The target is a TlpA family protein disulfide reductase from Paenibacillus.

Target sequence: MNKDGDTNINIKIGSDAPTFNLKDLDGRVFKNFPNDRYTLVNFWASWCKPCREEAAILNHYNQNYGDKLFVIAINSTNKDNLASVINFQKTYNVTYPILLDRLGEVSKLYKVTSLPTTYIVDDRGKIVEVLYGNLNSNELIDKIKKVTLSR

Starting binder sequence: HDKNFEPFKNYSLRFDLFTEEEKEAFLEIYEATKNEIFLRIAMMFYQDFLEAEGEKTFEEIIEEYYKHYGIEFTEEQVELLRKLIEKLVQ

Predicted complex (target, then binder):
């Protein structure tokens, strides 16, 4: 998380969200964004302290807004540890899918250089928000509410 | 029976989709180790082995777990995984 702006440009709002093909902790394959709701794509790691604080918020949206917002959490497994990821899921009672980016290819494709990083993708696969830092911020919550209420 | 097995109470992997033989093999691993995290990893390892359909050896998948998941299995864990595969895949 120490890159300058020239080499650390996130994907531009309005562009197509890169597609991916990842397994979650249960072995399910996720490879397409839904076309009937927004997707919150959270990049995180088990050692990331702000990511730990966000788990309750992500659980809340997964549990209460699933008809409007699909929540997925992409773990940079190549820079983490699978046992730690499983322990995180257990410790924080994570209910949303945790996807394992074991080669780091999806995080590179999304140009992720700091954690947490969150993208919000609309029902046409377009990136409509890019958010840095703790999802507890009023700004993040307001933006999530805007996309869940606008449809 | 499956609902009362403590290591699976918060498990999101579809344990109910495994055969009874598979469930028994996983339970043997838990009883040998008392390690719920290793049990989850063993289930993932088993599925990866099946999906490889002979394209990867047991040892190649062990190496991938080190390279890509940061998991260095102990000798005892490797032997438990080998026995699991030998029992279930024949």
């Amino acid at each position: 998380m120490n890159k300058d702006g020239d080499t650390n440009i996130n994907i531009k709002i309005g562009s197509d969200a890169p597609t991916f093909n990842l397994k979650d902790l249960d072995g399910r394959v996720f490879k397409n964004f839904p076309n009937d709701r927004y997707t919150l794509v959270n990049f995180w790691a088990s050692w990331c302290k702000p990511c730990r604080e966000e788990a309750a918020i992500l659980n809340h949206y997964n549990q209460n807004y699933g008809d409007k917002l699909f929540v997925i959490a992409i773990n940079s497994t190549n820079k983490d540890n699978l046992a730690s990821v499983i322990n995180f899921q257990k410790t924080y009672n994570v209910t949303y899918p945790i996807l394992l980016d074991r080669l780091g290819e999806v995080s590179k494709l999304y140009k992720v250089t700091s954690l947490p990083t969150t993208y919000i993708v609309d029902d046409r696969g377009k990136i409509v928000e890019v958010l840095y830092g703790n999802l507890n911020s009023n700004e993040l919550i307001d933006k999530i509410k805007k996309v869940t209420l606008s449809r | 029976h499956d609902k009362n097995f403590e290591p699976f109470k918060n498990y999101s992997l579809r344990f109910d989709l495994f055969t009874e033989e598979e469930k028994e093999a996983f339970l043997e691993i838990y009883e040998a180790t008392k390690n719920e995290i290793f049990l989850r990893i063993a289930m993932m390892f088993y599925q990866d082995f099946l999906e490889a359909e002979g394209e990867k050896t047991f040892e190649e998948i062990i190496e991938e777990y080190y390279k890509h998941y940061g998991i260095e299995f102990t000798e005892e864990q490797v032997e438990l995984l080998r026995k699991l595969i030998e029992k279930l895949v024949q």

Every structure and binding outcome described here is a computational prediction, not a measurement.

The first round tries L13F/E36R/Y69E. The binder's Leu13 rests against the target's Asp26, and its Glu36 forms a salt bridge with Lys90. Its Tyr69 packs against the target's Thr77, Leu82, Leu100 and Arg102, with a backbone hydrogen bond to Leu82. Predicted affinity falls sharply, and the complex cannot be modelled with confidence. An arginine facing Lys90 would turn attraction into repulsion, though any of the three mutations could contribute.

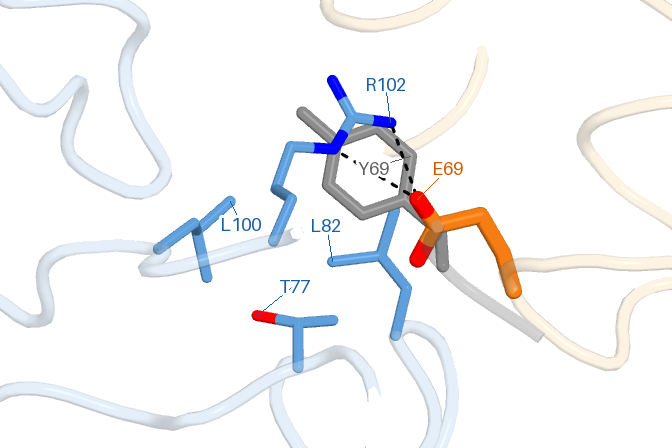
Y69E beside the target's Thr77, Leu82, Leu100 and Arg102, with the old side chain gray, the new one orange and target residues blue. Throughout, dashed lines are the polar contacts of just the one model drawn; the text counts only contacts that most of the models share.

Next comes S12N/L13P/E79K. The binder's Ser12 and Leu13 both meet the target's Asp26, the serine through a hydrogen bond, while Glu79 has no lasting partner. This form is predicted to perform far worse than the running best, still the starting design. No reliable placement emerges. Proline lacks an amide hydrogen and may distort the helix at position 13.

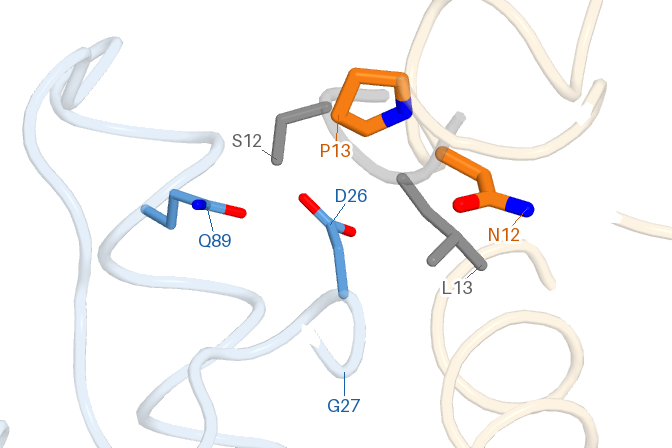
L13P/S12N near the target's Asp26, Gly27 and Gln89.

Round three combines L13P/I37V/I71V. Besides Leu13 on Asp26, it alters the binder's Ile37, lying against the target's Ala83, Ile86 and Asn87, and Ile71, against Leu82 and Ala83. The modelled result is impaired binding. Pro13 leaves the interface, Val37 loses Asn87, Val71 only grazes Leu82, and the binder's Gly70 gives up its backbone hydrogen bond to Asn81. New bonds from the binder's Glu64 to Arg102 and His68 to Asn78 apparently cannot offset the thinner packing.

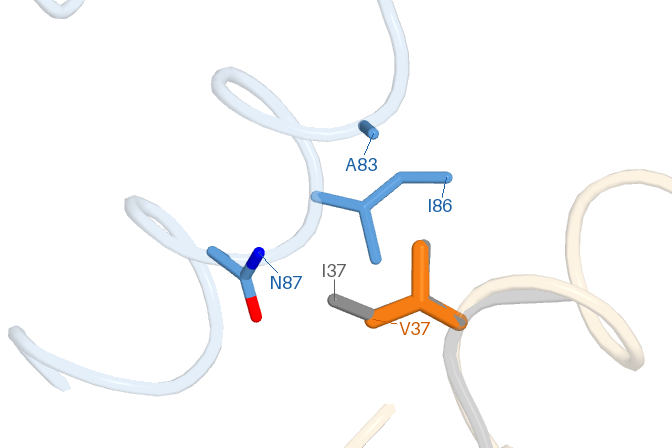
I37V against the target's Ala83, Ile86 and Asn87.

I41V/D48N/Y69R follows. The binder's Ile41 covers the target's Leu82, Ala83 and Ile86, Asp48 pairs with Lys23, and Tyr69 lies against Leu82 and Arg102. This binder is expected to bind much more weakly than the running best, and it finds no convincing pose. Plausibly the costs add up: less hydrophobic bulk, a lost salt bridge and a positive charge beside Arg102.

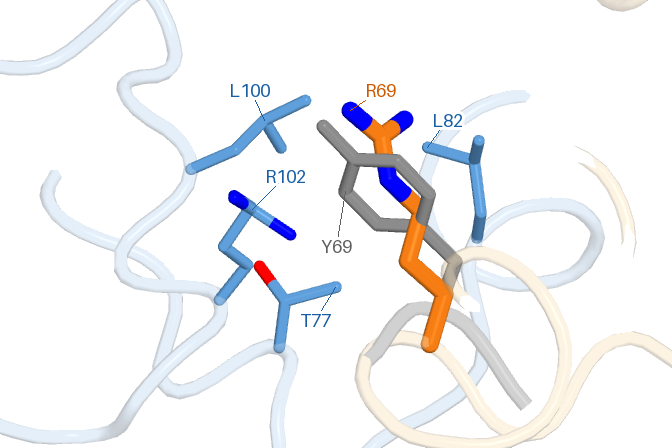
Y69R, overlaid on the earlier pose, with the target's Thr77, Leu82, Leu100 and Arg102.

S12K/E36Y replaces the binder residues that hydrogen-bond to the target's Asp26 and pair with its Lys90. Predicted affinity stays flat, and the starting design is kept. Lys12 finds no regular partner, but Tyr36 lies along Ile86 and Lys90, so packing may stand in for the salt bridge. Elsewhere, the binder's Met44 takes over the Leu100 contact from Tyr69, and Glu64 pairs with Arg102.

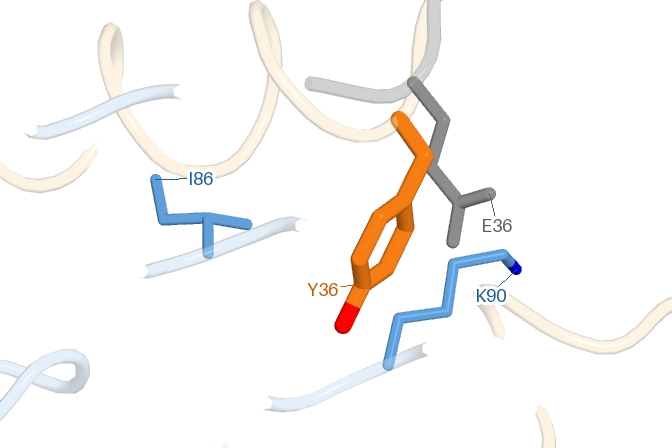
E36Y with the target's Ile86 and Lys90.

Round six is E36K/I37T/E51R. The binder's Glu36 and Glu51 pair with the target's Lys90 and Lys23 respectively, and Ile37 sits on Ala83, Ile86 and Asn87. In the prediction this form fares far worse than the running best, with no dependable complex. Both new charges would face lysines, and threonine brings a hydroxyl to a largely nonpolar patch, so there are several possible causes.

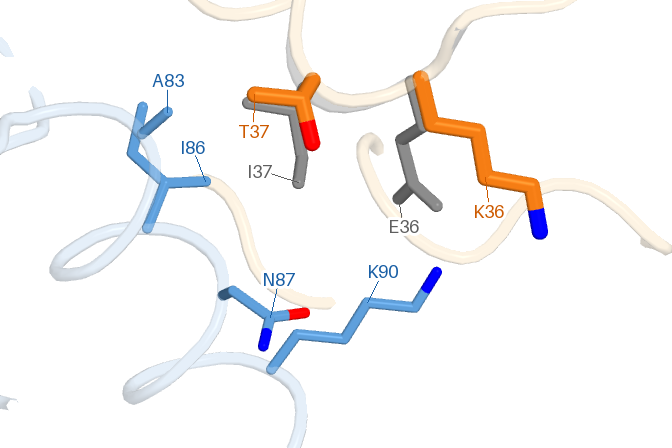
I37T/E36K, overlaid on the earlier pose, with the target's Ala83, Ile86, Asn87 and Lys90.

E51R/Y69H/I71L changes the binder's glutamate opposite Lys23, along with the tyrosine and isoleucine that share the target's Leu82. What follows is a severe loss of predicted binding, and the binder's position becomes uncertain. Repulsion between Arg51 and Lys23 is again a candidate, although reshaping two side chains around Leu82 could matter as much.

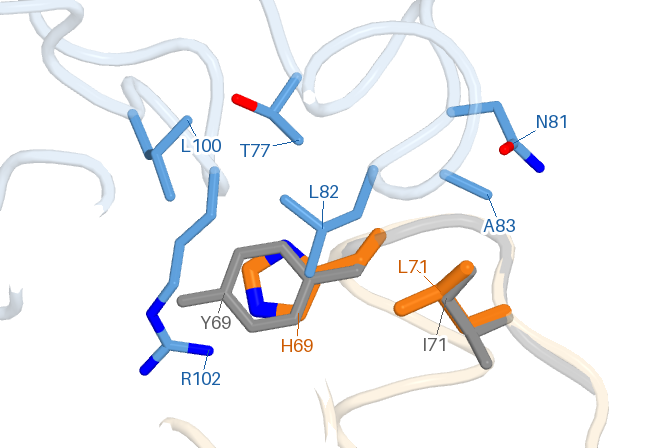
Y69H/I71L, overlaid on the earlier pose, around the target's Asn81, Leu82, Ala83 and Arg102.

In I37F/G70T, the binder residues concerned are Ile37, on the target's Ala83, Ile86 and Asn87, and Gly70, whose backbone bonds to Asn81. The variant is computed to bind far more weakly than the running best and has no trustworthy pose. A phenyl ring may be too bulky against the target helix, or the loop may need a backbone conformation that glycine adopts easily and threonine resists.

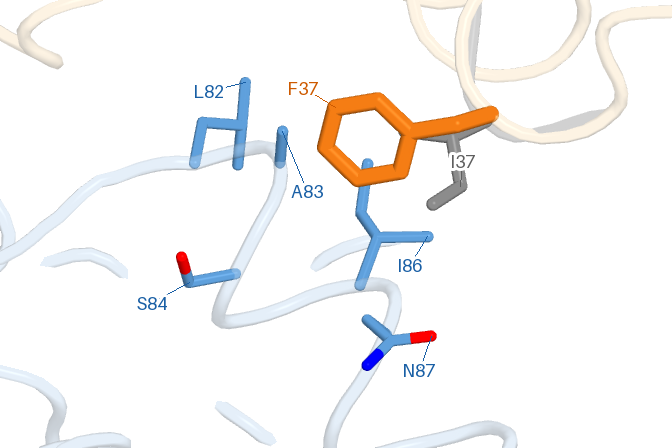
I37F, overlaid on the earlier pose, against the target's Ala83, Ile86 and Asn87.

Round nine tests E64Q/I71T. The binder's Glu64 only brushes the target's Arg102, whereas Ile71 packs on Leu82 and Ala83. Predicted affinity goes down. Gln64 remains marginal, Thr71 scarcely reaches Leu82, and the Gly70 bond to Asn81 disappears, although the binder's Tyr65 now meets Leu82. Valine at 71 came with the same losses, suggesting that isoleucine's bulk helps seat this loop.

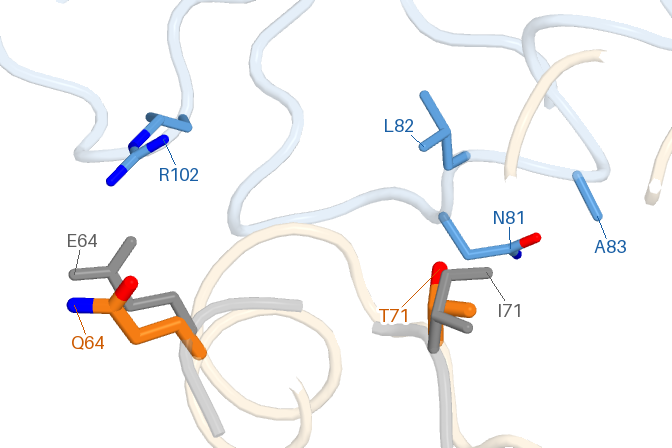
I71T/E64Q with the target's Asn81, Leu82, Ala83 and Arg102.

Then comes R40K/E64D. The binder's Arg40 forms a salt bridge with the target's Asp26, leans on Ile86 and hydrogen-bonds to Gln89, while Glu64 sits at the edge of Arg102. This form is predicted to outperform the running best and takes its place. Lys40 keeps Asp26 and Ile86 but exchanges Gln89 for Leu25, packing against it and bonding to its backbone. The binder's His68 also gains a backbone bond to Asn78. Since Asp64 stays peripheral, the slimmer lysine fitting the target loop is the likelier explanation, though the two mutations are not tested apart.

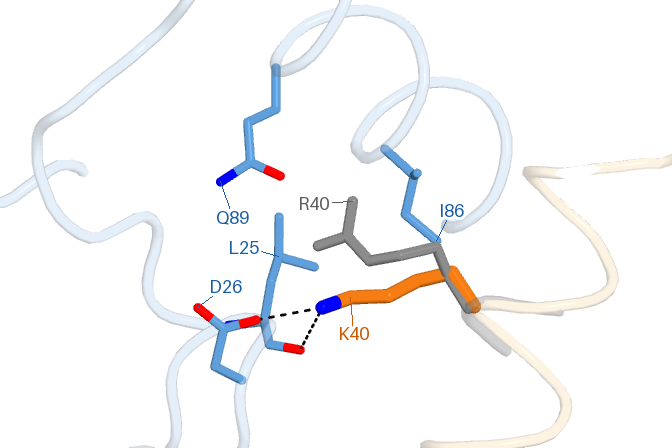
R40K among the target's Leu25, Asp26, Ile86 and Gln89.

On this background, round eleven adds S12N/I37V. The binder's Ser12 now has no persistent contact, and Ile37 still lies on the target's Ala83, Ile86 and Asn87. The expected effect is weaker binding. Yet Asn12 hydrogen-bonds to Asp26, the binder's Arg14 packs there too, and Val37 retains all three partners. The contacts do not explain the loss, though valine may fill the site less snugly.

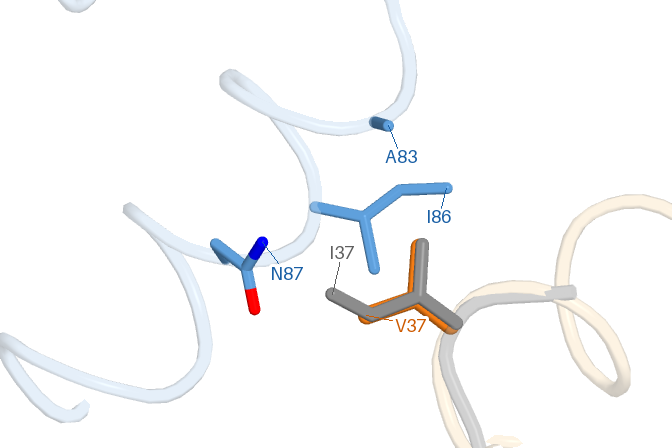
I37V beside the target's Ala83, Ile86 and Asn87.

S12N/L13P alters two binder residues that make no consistent contact in the running best. This binder is predicted to bind much more weakly, and no credible complex forms. With no direct interaction to lose, a disturbed backbone seems likely. All three variants carrying Pro13 have done worse, although always with other mutations present.

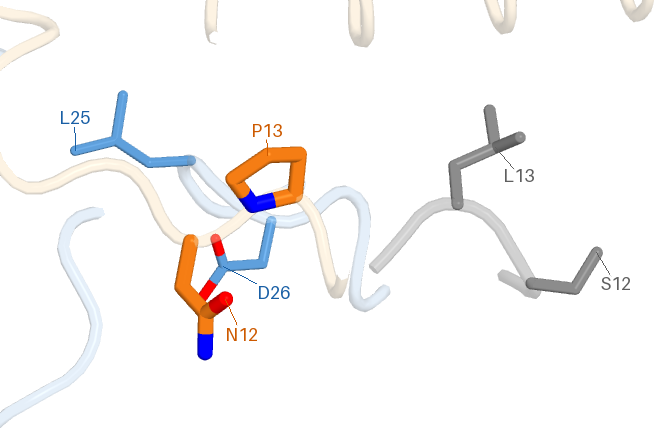
S12N/L13P, overlaid on the earlier pose, near the target's Leu25 and Asp26.

Round thirteen makes Y11F/Y65L. The binder's Tyr11 packs against the target's Gly27 and Val29, and Tyr65 lightly touches Leu82. Computed affinity drops steeply, leaving the pose unresolved. Such modest contacts hardly account for this; perhaps one of the tyrosines supports the binder's own fold.

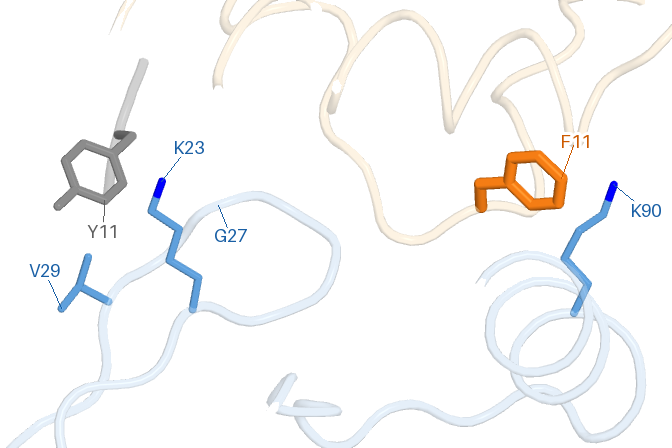
Y11F, overlaid on the earlier pose, with the target's Lys23, Gly27, Val29 and Lys90.

Next is K3R/F5R/Q47M. The binder's Lys3 grazes the target's Asp36, Phe5 rests on Pro34 and Arg37, and Gln47 skims Asp26 and Gly27. This form does better than the running best in the prediction, and all three mutations are carried forward. Arg5 makes a salt bridge with Asp36, while Arg3 and Met47 hold no stable contact. A charge may suit this polar edge better than a phenyl ring, but the credit cannot be assigned to one mutation.

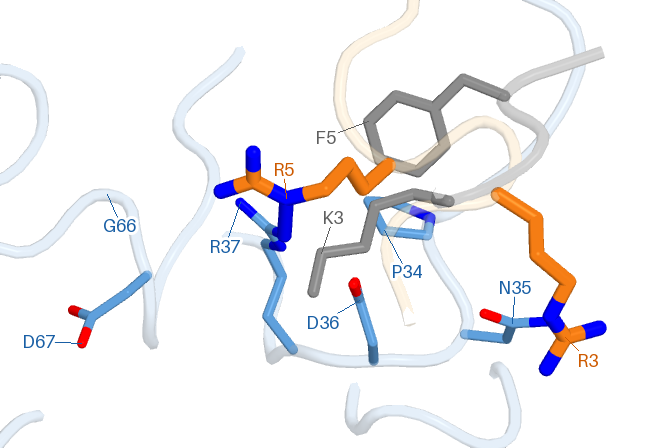
F5R/K3R near the target's Pro34, Asp36 and Arg37, with the old binder overlaid on the new pose.

Round fifteen brings S12N/I37V/M44L. The binder's Ser12 is just within reach of the target's Asp26, Ile37 holds its usual three partners, and Met44 packs on Leu82. Modelled binding is badly impaired. Asn12 makes no lasting contact, Val37 loses Asn87, and Leu44 meets Leu25 instead of Leu82. The binder's Phe8 also lets go of Arg28 and Pro97, and His68 loses a backbone bond to Thr77. Shortening two central side chains probably loosens the wider interface.

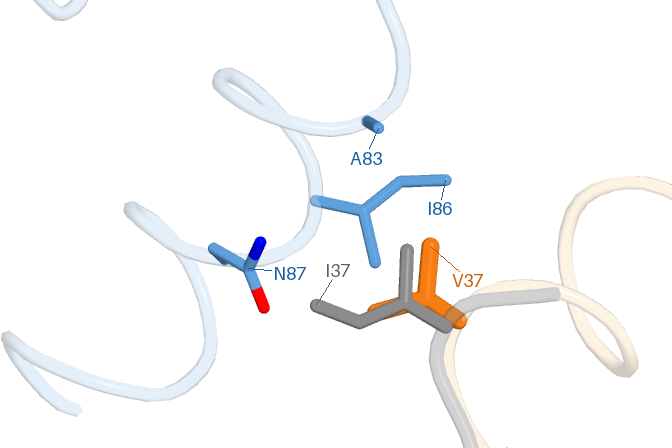
I37V facing the target's Ala83, Ile86 and Asn87.

F8L/S12N/I37V makes the same changes near the target's Asp26 and Ala83, and also replaces the binder's Phe8, which packs against Arg28, Phe70 and Pro97. This binder is expected to bind more weakly than the running best. Leu8 reaches only Lys31, Asn12 brushes Asp26 and Arg28, and Val37 again loses Asn87. The binder's Asp48 also parts from Lys23. Reduced packing is a reasonable explanation, and valine at 37 has now appeared in four losing variants.

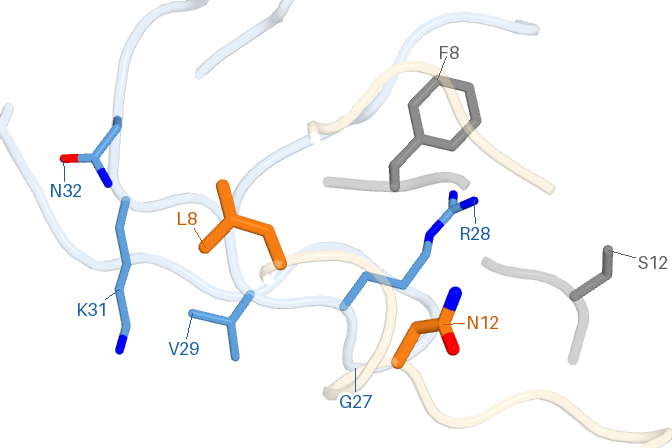
F8L/S12N near the target's Arg28, Val29 and Lys31, with the old binder overlaid on the new pose.

Round seventeen tries Y69D/K83R. The binder's Tyr69 packs on the target's Thr77, Leu82 and Arg102 and bonds to the Leu82 backbone, while its Lys83 has no regular partner. Predicted affinity rises, making this the running best. Asp69 preserves the Thr77 and Leu82 interactions and forms a salt bridge with Arg102, whereas Arg83 stays out of the interface.

The pose shifts as well. The binder's Asp48 now pairs with Arg102, and Tyr65 hydrogen-bonds to it while packing on Leu82. Meanwhile the binder's Pro7 leaves Phe30, and both Pro7 and Phe8 leave Phe70. The polar cluster around Arg102 probably outweighs these losses. Glutamate at 69 belonged to a losing variant in round one, but its longer reach, its companion mutations or the earlier background could explain the difference.

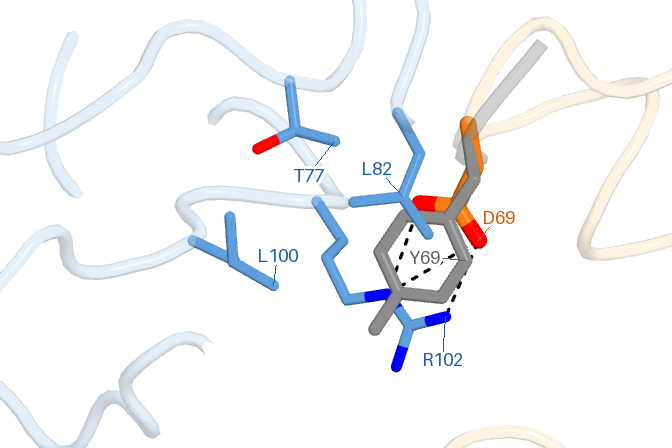
Y69D with the target's Thr77, Leu82, Leu100 and Arg102.

Y11I/S12N changes two binder residues now at the fringe, Tyr11 near the target's Ile86 and Lys90, and Ser12 near Asp26. This form is predicted to perform on a par with the running best, which is retained. Ile11 makes no firm contact, Asn12 packs against and hydrogen-bonds to Asp26, and the binder's His68 meets Arg102. These additions seem to count for little, and the result suggests that Asn12 was not the main liability in earlier rounds.

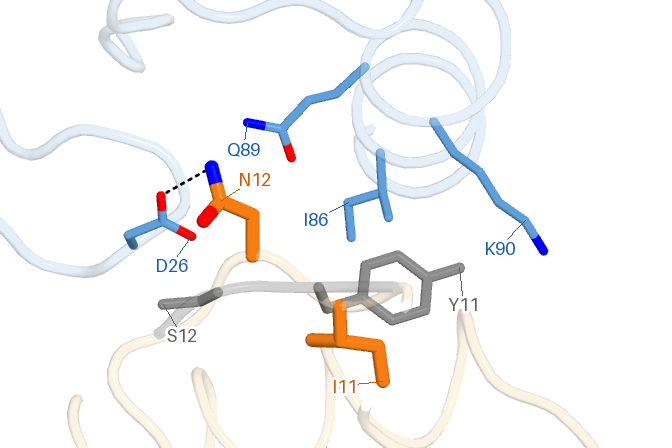
S12N/Y11I near the target's Asp26, Ile86, Gln89 and Lys90.

The best design overall is the one from round seventeen, carrying K3R/F5R/R40K/Q47M/E64D/Y69D/K83R. It is predicted to bind far better than the start, with a confidently modelled interface.

Final binder sequence: HDRNREPFKNYSLRFDLFTEEEKEAFLEIYEATKNEIFLKIAMMFYMDFLEAEGEKTFEEIIEDYYKHDGIEFTEEQVELLRRLIEKLVQ

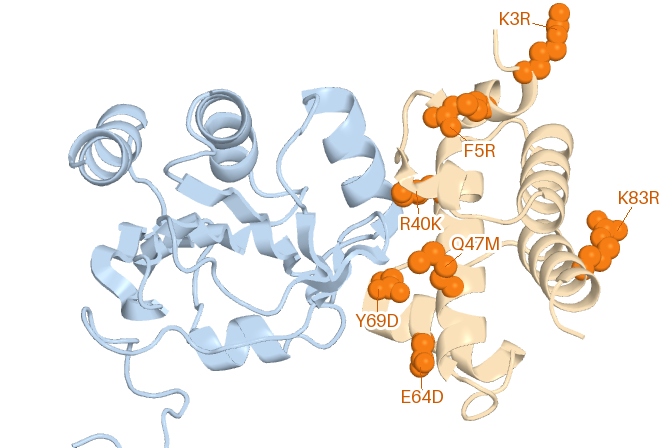
The whole final complex, with the target pale blue, the binder pale orange and side chains that differ from the start as orange spheres.

The predictions favor a hydrophobic center over the target's Leu82, Ala83 and Ile86, supplied by the binder's Ile37, Ile41, Met44, Tyr65 and Ile71. Beside it, they favor a loop that bonds through its backbone, from position 69 to Leu82 and from Gly70 to Asn81, with His68 resting on Leu103.

Around that center, they favor complementary charges. The target's Arg102 takes the binder's Asp48 and Asp69, plus a hydrogen bond from Tyr65, and Lys23 takes Glu51. Lys90 takes Glu36, although a variant with tyrosine there holds level. The target's Leu25 and Asp26 suit a lysine at binder position 40, with Arg14 bonding to the Asp26 backbone.

The models argue against positive charges at binder positions 36, 51 and 69, proline at 13, replacing Gly70, and shrinking or reshaping the central hydrophobic residues, especially Ile37 and Ile71. Because every round changes several residues, the lessons that recur across variants deserve the most weight.